Biochemist: The target is a STAS domain-containing protein from Streptosporangium, possibly just one domain of it: MAIRPEQRSPRPPPAARPDAPVPDVPLQLSHALRIIPLQRPGGLRVSGEIDRTTRKPWEQALEELVVVGRDMHLELSDLTFIDVRGTWLLAEAAYSLPTGKKVVLHHPPYCLRSVLALIGSFPSPIEVET

The starting binder is a nanobody, numbered sequentially along its chain: EVQLLESGGGLVQPGGSLRLSCAASGFTISDYSMSWVRQAPGKGPEWVSGIFSILEGTYYADSVKGRFTISRDNSKNTLYLQMNSLRAEDTAVYYCARLDLSLRGPTIDYRGQGTLVTVSS

The predicted pose of the binder on its target:
């Protein structure tokens, strides 16, 4: 059922030399996830990346939004990446809202729009603000 | 090792006030959605109030809005329920609950043994 996009792996740094000491600490992955509640309209501002390392707070936020059960506005202008699993969680949350309620996406990144287009079809509780 | 220990219940006259406390151990209270649930004699459990972890908001059953206030003190890892203007129908065992939210609705992950509140003349 789920469509898996091609996994993107970061390229190794081109300056990695065989004789350089290997750092004893693991490299930090890029951005952490920040989720800020919004009022008027209610929803979230989401910044950073949604992947396996940030999935738990993303899922918790969506679950809390479903408990609220109202139209939810997601401001995504600072969301730089969301993986397929993160997008499926958003879709599940939207379909779990009461009839007539929806999720409105503001400035969704291309990766989110492309996955939604692959899984979207008939009337959807997810709207993209143009 | 997750434990929730409620306290602060007792006998109070109508119109009175009580503050319930729930000391949490084995987890950080601010990481979870938390709730107060009550069960009156001979009745099923009723959601009273909850506090979100991410959304930083609170919710209340219609029967308690304006009278009860949920809060938490993260430095003490403790959840509170301030109950004002108590009525006879508020008589119940009150439980502190850690929630396991799902997209189909919340369930109770852990709860305490409860604290009895009796509102009687």
């Amino acid at each position: 059922m789920a469509i898996r996009p091609e996994q993107r792996s970061p390229r190794p740094p081109p300056a990695a030399r065989p004789d350089a000491p290997v750092p004893d600490v693991p490299l930090q992955l890029s951005h952490a996830l920040r989720i800020i509640p919004l009022q008027r309209p209610g929803g979230l501002r989401v910044s950073g990346e949604i992947d396996r390392t940030t999935r738990k707070p993303w899922e918790q936020a969506l679950e809390e939004l479903v408990v609220v059960g109202r139209d939810m506005h997601l401001e995504l202008s600072d969301l730089t990446f969301i993986d397929v699993r993160g997008t499926w969680l958003l879709a599940e949350a939207a379909y779990s809202l009461p009839t007539g309620k929806k999720v409105v996406l503001h400035h969704p990144p291309y990766c989110l729009r492309s996955v939604l287009a692959l899984i979207g079809s008939f009337p959807s509780p997810i709207e993209v603000e143009t | 090792e997750v434990q929730l220990l409620e306290s602060g219940g007792g006998l109070v006259q109508p119109g009175g006030s009580l503050r319930l406390s729930c000391a949490a151990s084995g987890f950080t209270i601010s990481d979870y959605s938390m709730s107060w649930v009550r069960q009156a004699p001979g009745k099923g459990p009723e959601w009273v109030s909850g506090i979100f972890s991410i959304l930083e908001g609170t919710y209340y059953a219609d029967s308690v809005k304006g009278r009860f206030t949920i809060s938490r003190d993260n430095s003490k890892n403790t959840l509170y329920l301030q109950m004002n203007s108590l009525r006879a129908e508020d008589t119940a065992v009150y439980y502190c609950a850690r929630l396991d939210l799902s997209l189909r609705g919340p369930t109770i992950d852990y709860r305490g043994q409860g604290t009895l509140v009796t509102v009687s003349s």

Where does it sit?

Structural biologist: Mainly on the target helix from Glu59 to Val68. Its CDR2 loop gathers around target Glu64, while CDR3 reaches a second helix near target Ala93. Nothing here is assayed: structures and effects on binding are all model predictions.

Biochemist: Taking the best design so far as the reference, does G57F make the binder less sticky?

Structural biologist: Yes, it is predicted to be less sticky. Gly57 in CDR2 has no steady target contact, and the phenylalanine design cannot be placed reliably, so contacts don't explain the loss.

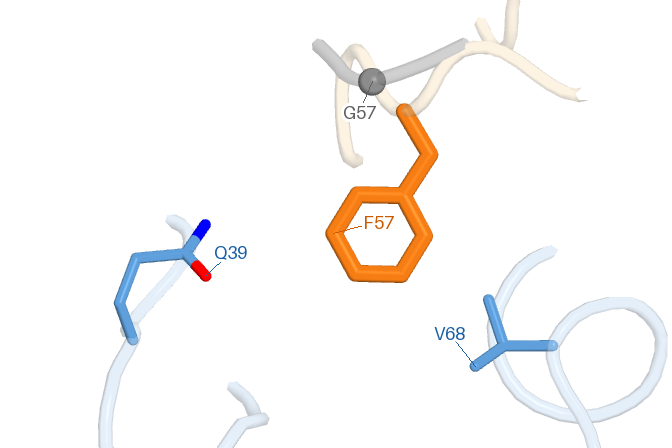
G57F near target Gln39 and Val68, with the old residue gray, the new orange and the target's blue. Only one of the repeated predictions is pictured each time, with dashes for its possible hydrogen bonds; a bond that most other predictions lack is treated as absent in the text.

Biochemist: Does F52Y with S53G hold the target more firmly?

Structural biologist: No, less firmly in the model, with no dependable pose. Binder Phe52 lies against target Glu64, Val67 and Val68, and binder Ser53 hydrogen-bonds to target Gln60 and Glu64. Losing the serine hydroxyl may hurt, but either mutation could be responsible.

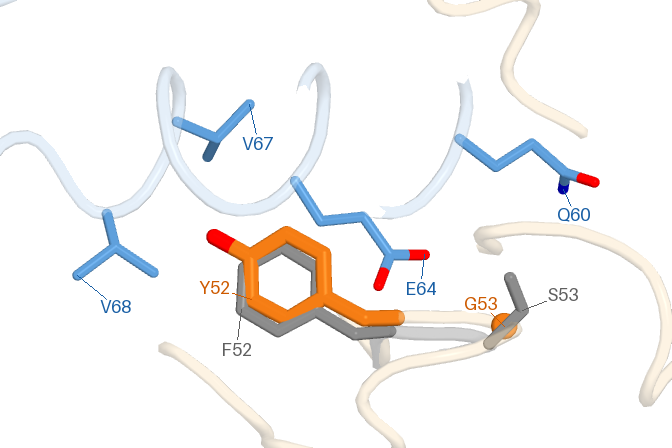
F52Y and S53G beside target Gln60, Glu64, Val67 and Val68.

Biochemist: Is the effect of D31S with L103I on affinity positive, negative or null?

Structural biologist: Negative, as predicted, and the placement is uncertain. Binder Asp31 bonds through its backbone to target Gln60, while binder Leu103 nestles among target Leu62, Glu63, Glu92 and Ala93. Isoleucine branches earlier and might fit poorly, though its effect isn't isolated.

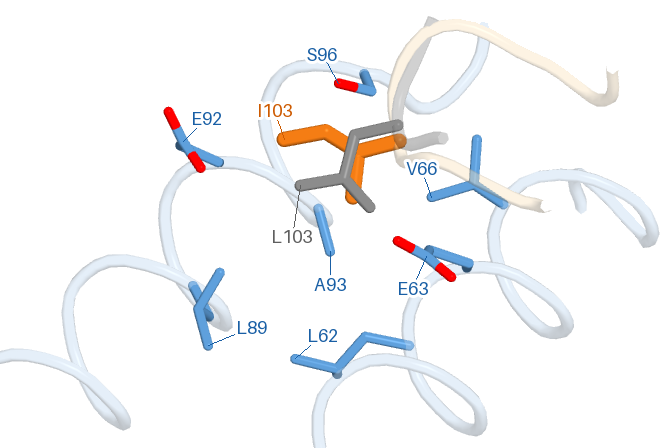
L103I among target Leu62, Glu63, Glu92, Ala93 and Ser96.

Biochemist: How does S33D affect the bound state?

Structural biologist: The modelled complex is destabilised, with no clear pose. Ser33 in CDR1 hydrogen-bonds to target Glu64, so aspartate probably brings two negative charges together.

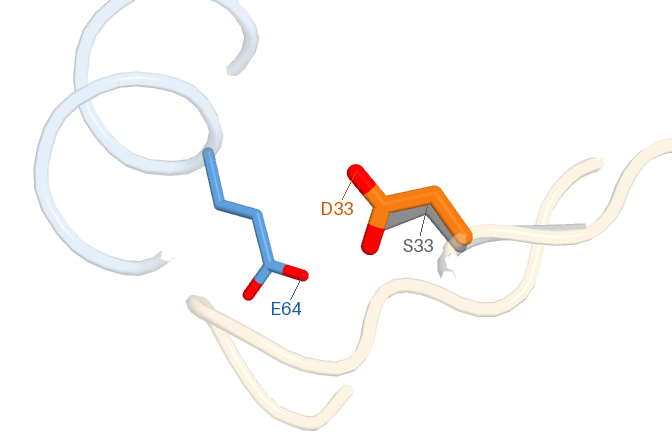
S33D beside target Glu64.

Biochemist: With E56G, is the binder less sticky?

Structural biologist: Yes, less sticky by prediction. Binder Glu56 only grazes target Pro37, and the new geometry is unresolved, so the contacts offer little explanation.

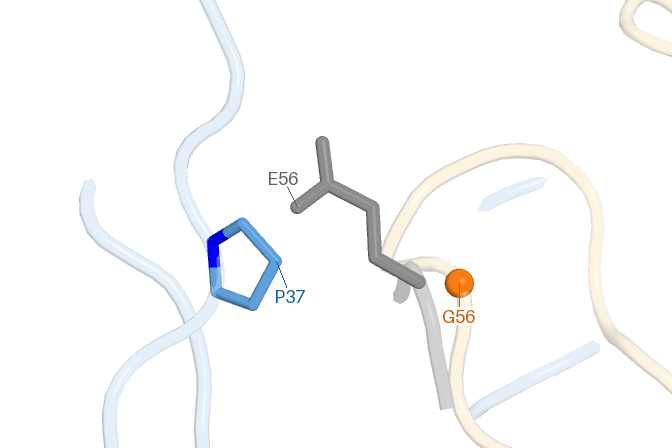
E56G beside target Pro37.

Biochemist: Do I54L and L55Y give a firmer hold than the reference?

Structural biologist: No, the computed hold is weaker, and the starting design remains the reference. Binder Ile54 touches target Ile35, Gln60 and Ala61, binder Leu55 touches target Leu65, and both make backbone hydrogen bonds to target Glu64. Reshaping the pair may disturb that fit, but no trustworthy pose shows how.

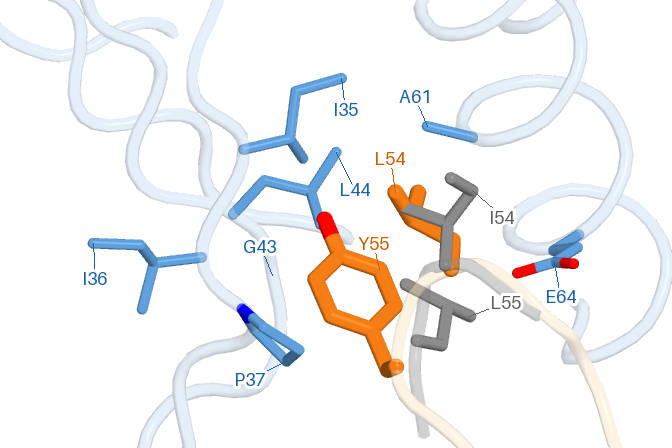
I54L and L55Y near target Ile35, Pro37, Leu44, Ala61 and Glu64.

Biochemist: What is the effect of L55I on affinity?

Structural biologist: Strongly positive in the prediction, so this becomes the reference. Binder Ile55 keeps the backbone bond to target Glu64 and meets target Leu44 and Ala61 in place of Leu65. The pose shifts: framework Val37 and Pro45 reach target Ile3, and framework Trp47 reaches target Val67. Binder Asp31 and Ser53 lose their bonds to target Gln60, and Ser53 its backbone bond to target Glu64. The added hydrophobic packing may outweigh those losses.

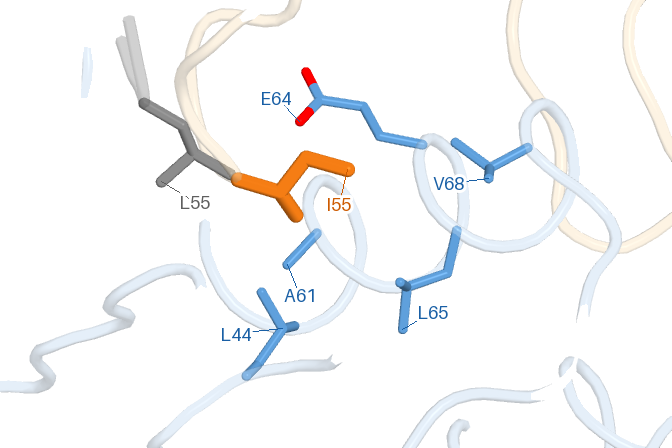
L55I among target Leu44, Ala61, Glu64, Leu65 and Val68.

Biochemist: What do D100K and P106R do to the bound state?

Structural biologist: They are predicted to destabilise it greatly. Pro106 in CDR3 rests on target Met1, Ile3 and Val67, whereas arginine finds no steady partner. Binder position 100 has none before or after. The pose moves and the framework leaves target Ile3, suggesting that lost nonpolar contact is the cost.

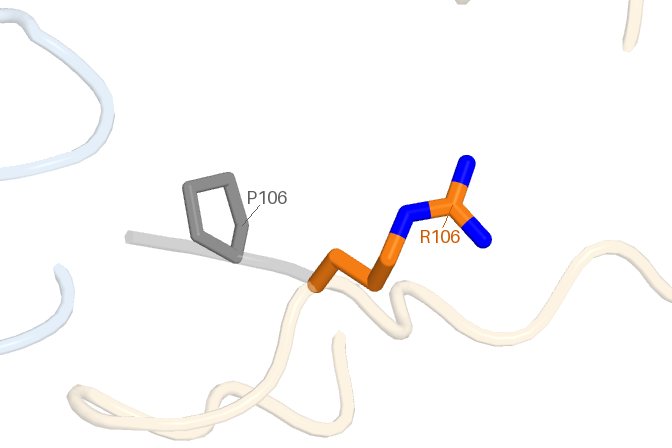
P106R, with no target residue close enough to draw.

Biochemist: Does F52H with I54Y make the binder less sticky?

Structural biologist: Yes, far less sticky in the model, and without a reliable pose. Histidine puts a more polar ring where binder Phe52 covers target Val67 and Val68. Tyrosine adds bulk where binder Ile54 meets target Ala61 and Glu64. Either could spoil the fit.

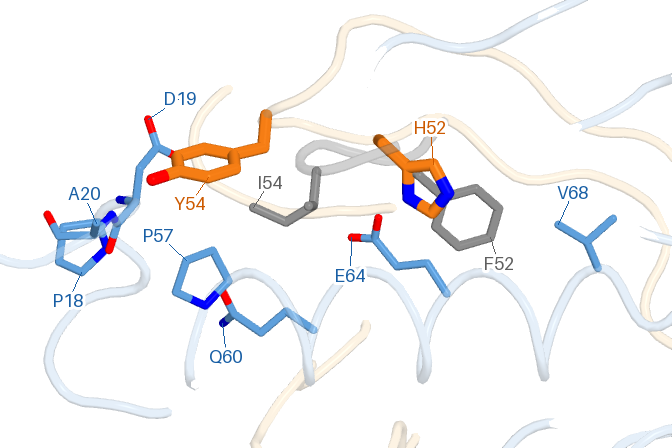
F52H and I54Y near target Pro57, Gln60, Glu64 and Val68.

Biochemist: On this reference, does G57F leave the target more firmly bound?

Structural biologist: No, it is expected to be much less firmly bound. Binder Gly57 again lacks steady contacts, and the design has no convincing placement, so the cause stays open.

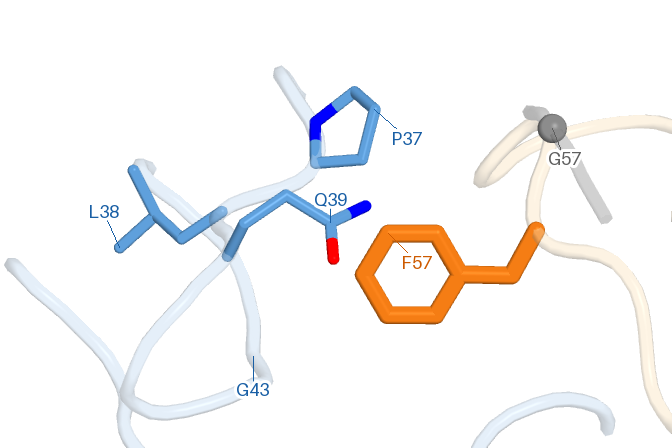
G57F near target Pro37, Leu38, Gln39 and Gly43.

Biochemist: Are Y59T and T107E together positive, negative or null for affinity?

Structural biologist: Strongly negative, as computed. Binder Tyr59 leans on target Val68, and binder Thr107 on target Glu6. Removing the ring could cost packing, and the new glutamate could repel the target's, but the new pose is too uncertain to tell.

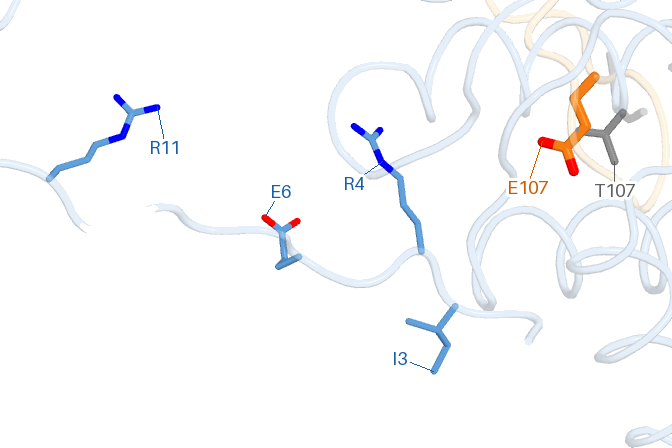
T107E near target Ile3, Arg4, Glu6 and Arg11.

Biochemist: How would you characterise the bound state with F52V and D100L?

Structural biologist: It is stabilised in the model, and both mutations carry forward. Binder Val52 keeps the ring's partners, target Glu64, Val67 and Val68. Binder Leu100 lies against target Arg8, where aspartate had no steady contact. As the pose shifts, framework Val37 and Pro45 trade target Ile3 for Pro5, and framework Trp47 gains target Met1 while losing Val67. Neither mutation can take sole credit.

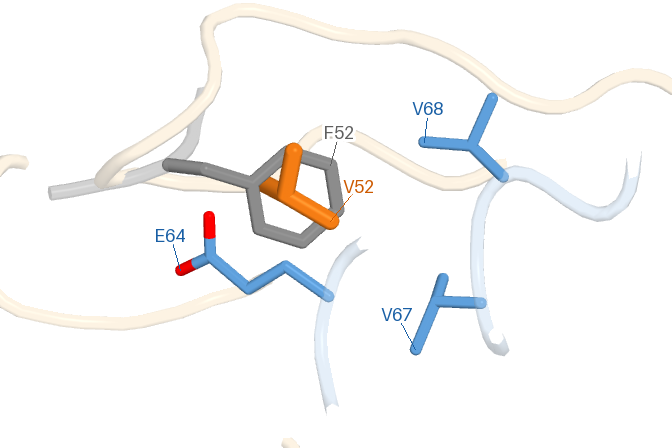
F52V beside target Glu64, Val67 and Val68.

Biochemist: With I55L and G57F, does the binder become less sticky?

Structural biologist: No, it is predicted to be stickier, and becomes the reference. Binder Leu55 keeps isoleucine's contacts with target Leu44, Ala61, Glu64 and Leu65. Where glycine merely brushed target Val68, binder Phe57 covers target Pro37, Leu65 and Val68. The pose moves again, bringing binder Tyr59 onto target Val67 and Val68, while binder Ser33 loses its bond to target Glu64 and the framework contacts with target Pro5 go. Since G57F alone fared worse twice, the ring probably needs suitable surroundings, perhaps the smaller residue at binder position 52.

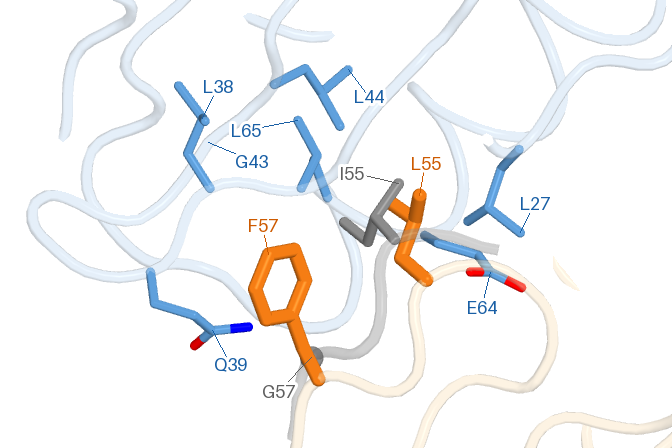
I55L and G57F near target Leu38, Gln39, Leu44, Glu64 and Leu65.

Biochemist: Does S33N with L101Y hold the target more firmly?

Structural biologist: No, far less firmly by prediction, with no settled pose. Binder Ser33 now only skims target Glu64, while binder Leu101 lies along target Glu63, Glu64 and Val67. Both replacements are larger and might crowd the helix.

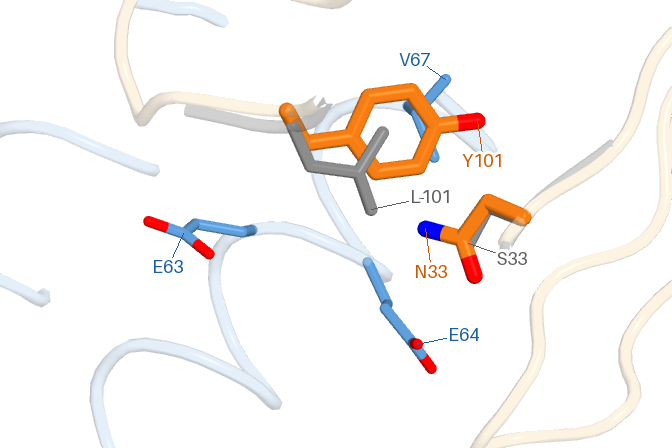
S33N and L101Y beside target Glu63, Glu64 and Val67.

Biochemist: What is the effect of V52L with I54V on affinity?

Structural biologist: Negative in the model. Binder residue 52 stays on target Glu64 but swaps Val68 for Val67, and binder Val54 keeps isoleucine's partners. The pose shifts, breaking binder Ser53's hydrogen bond to target Glu64, binder Thr58's backbone bond to target Arg70, and binder Leu55's contact with target Leu65. Those losses may explain the decline.

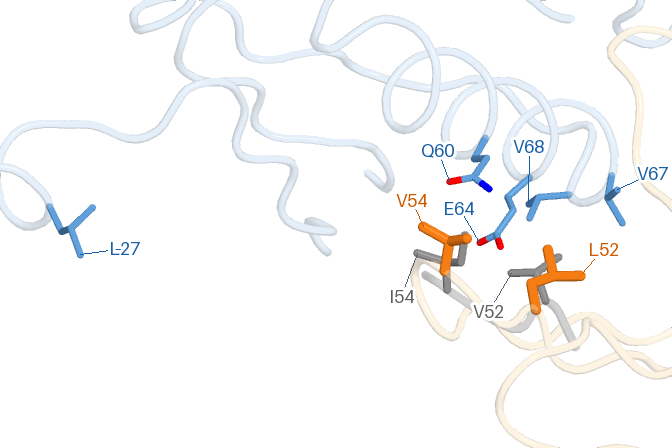
V52L and I54V near target Gln60, Glu64, Val67 and Val68.

Biochemist: Which design ranks highest overall?

Structural biologist: The one differing from the start by F52V, G57F and D100L, which has a confidently modelled interface and is predicted to bind far better: EVQLLESGGGLVQPGGSLRLSCAASGFTISDYSMSWVRQAPGKGPEWVSGIVSILEFTYYADSVKGRFTISRDNSKNTLYLQMNSLRAEDTAVYYCARLLLSLRGPTIDYRGQGTLVTVSS

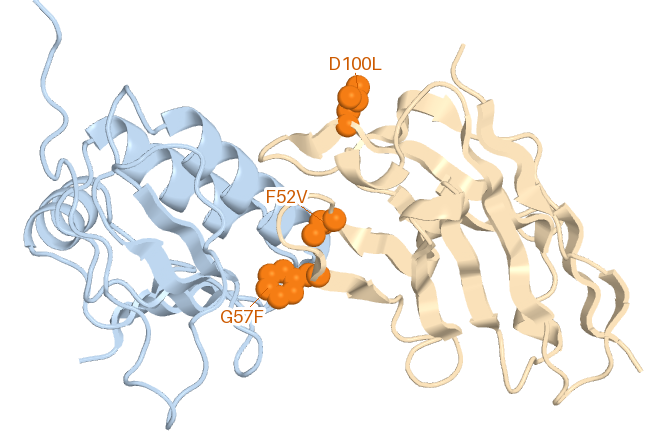
The final complex, with the target pale blue, the binder pale orange and the side chains changed by F52V, G57F and D100L as orange spheres.

Biochemist: So what does this target want from a binder?

Structural biologist: The predictions favor hydrogen bonds to target Glu64 surrounded by hydrophobic packing. In CDR2, Ser53 offers a small hydroxyl side chain, and positions 53 to 55 make backbone bonds. Aliphatic Val52, Ile54 and Leu55 line the helix, although isoleucine at 55 does far better in the starting context. Aromatic binder residues 57 and 59 cover the patch around target Val68, and binder Thr58 bonds through its backbone to target Arg70. In CDR3, nonpolar Leu101 and Pro106 cover target Val67, while binder Leu103 bridges both helices.

They disfavor an acid at binder position 33. From paired mutations only, they also caution against polar rings at 52, tyrosine at 54, 55 or 101, and charges at 106 or 107. Phenylalanine at 57 is favored only in the design that also carries Val52, Leu55 and Leu100, so it is best judged together with the rest of the binder.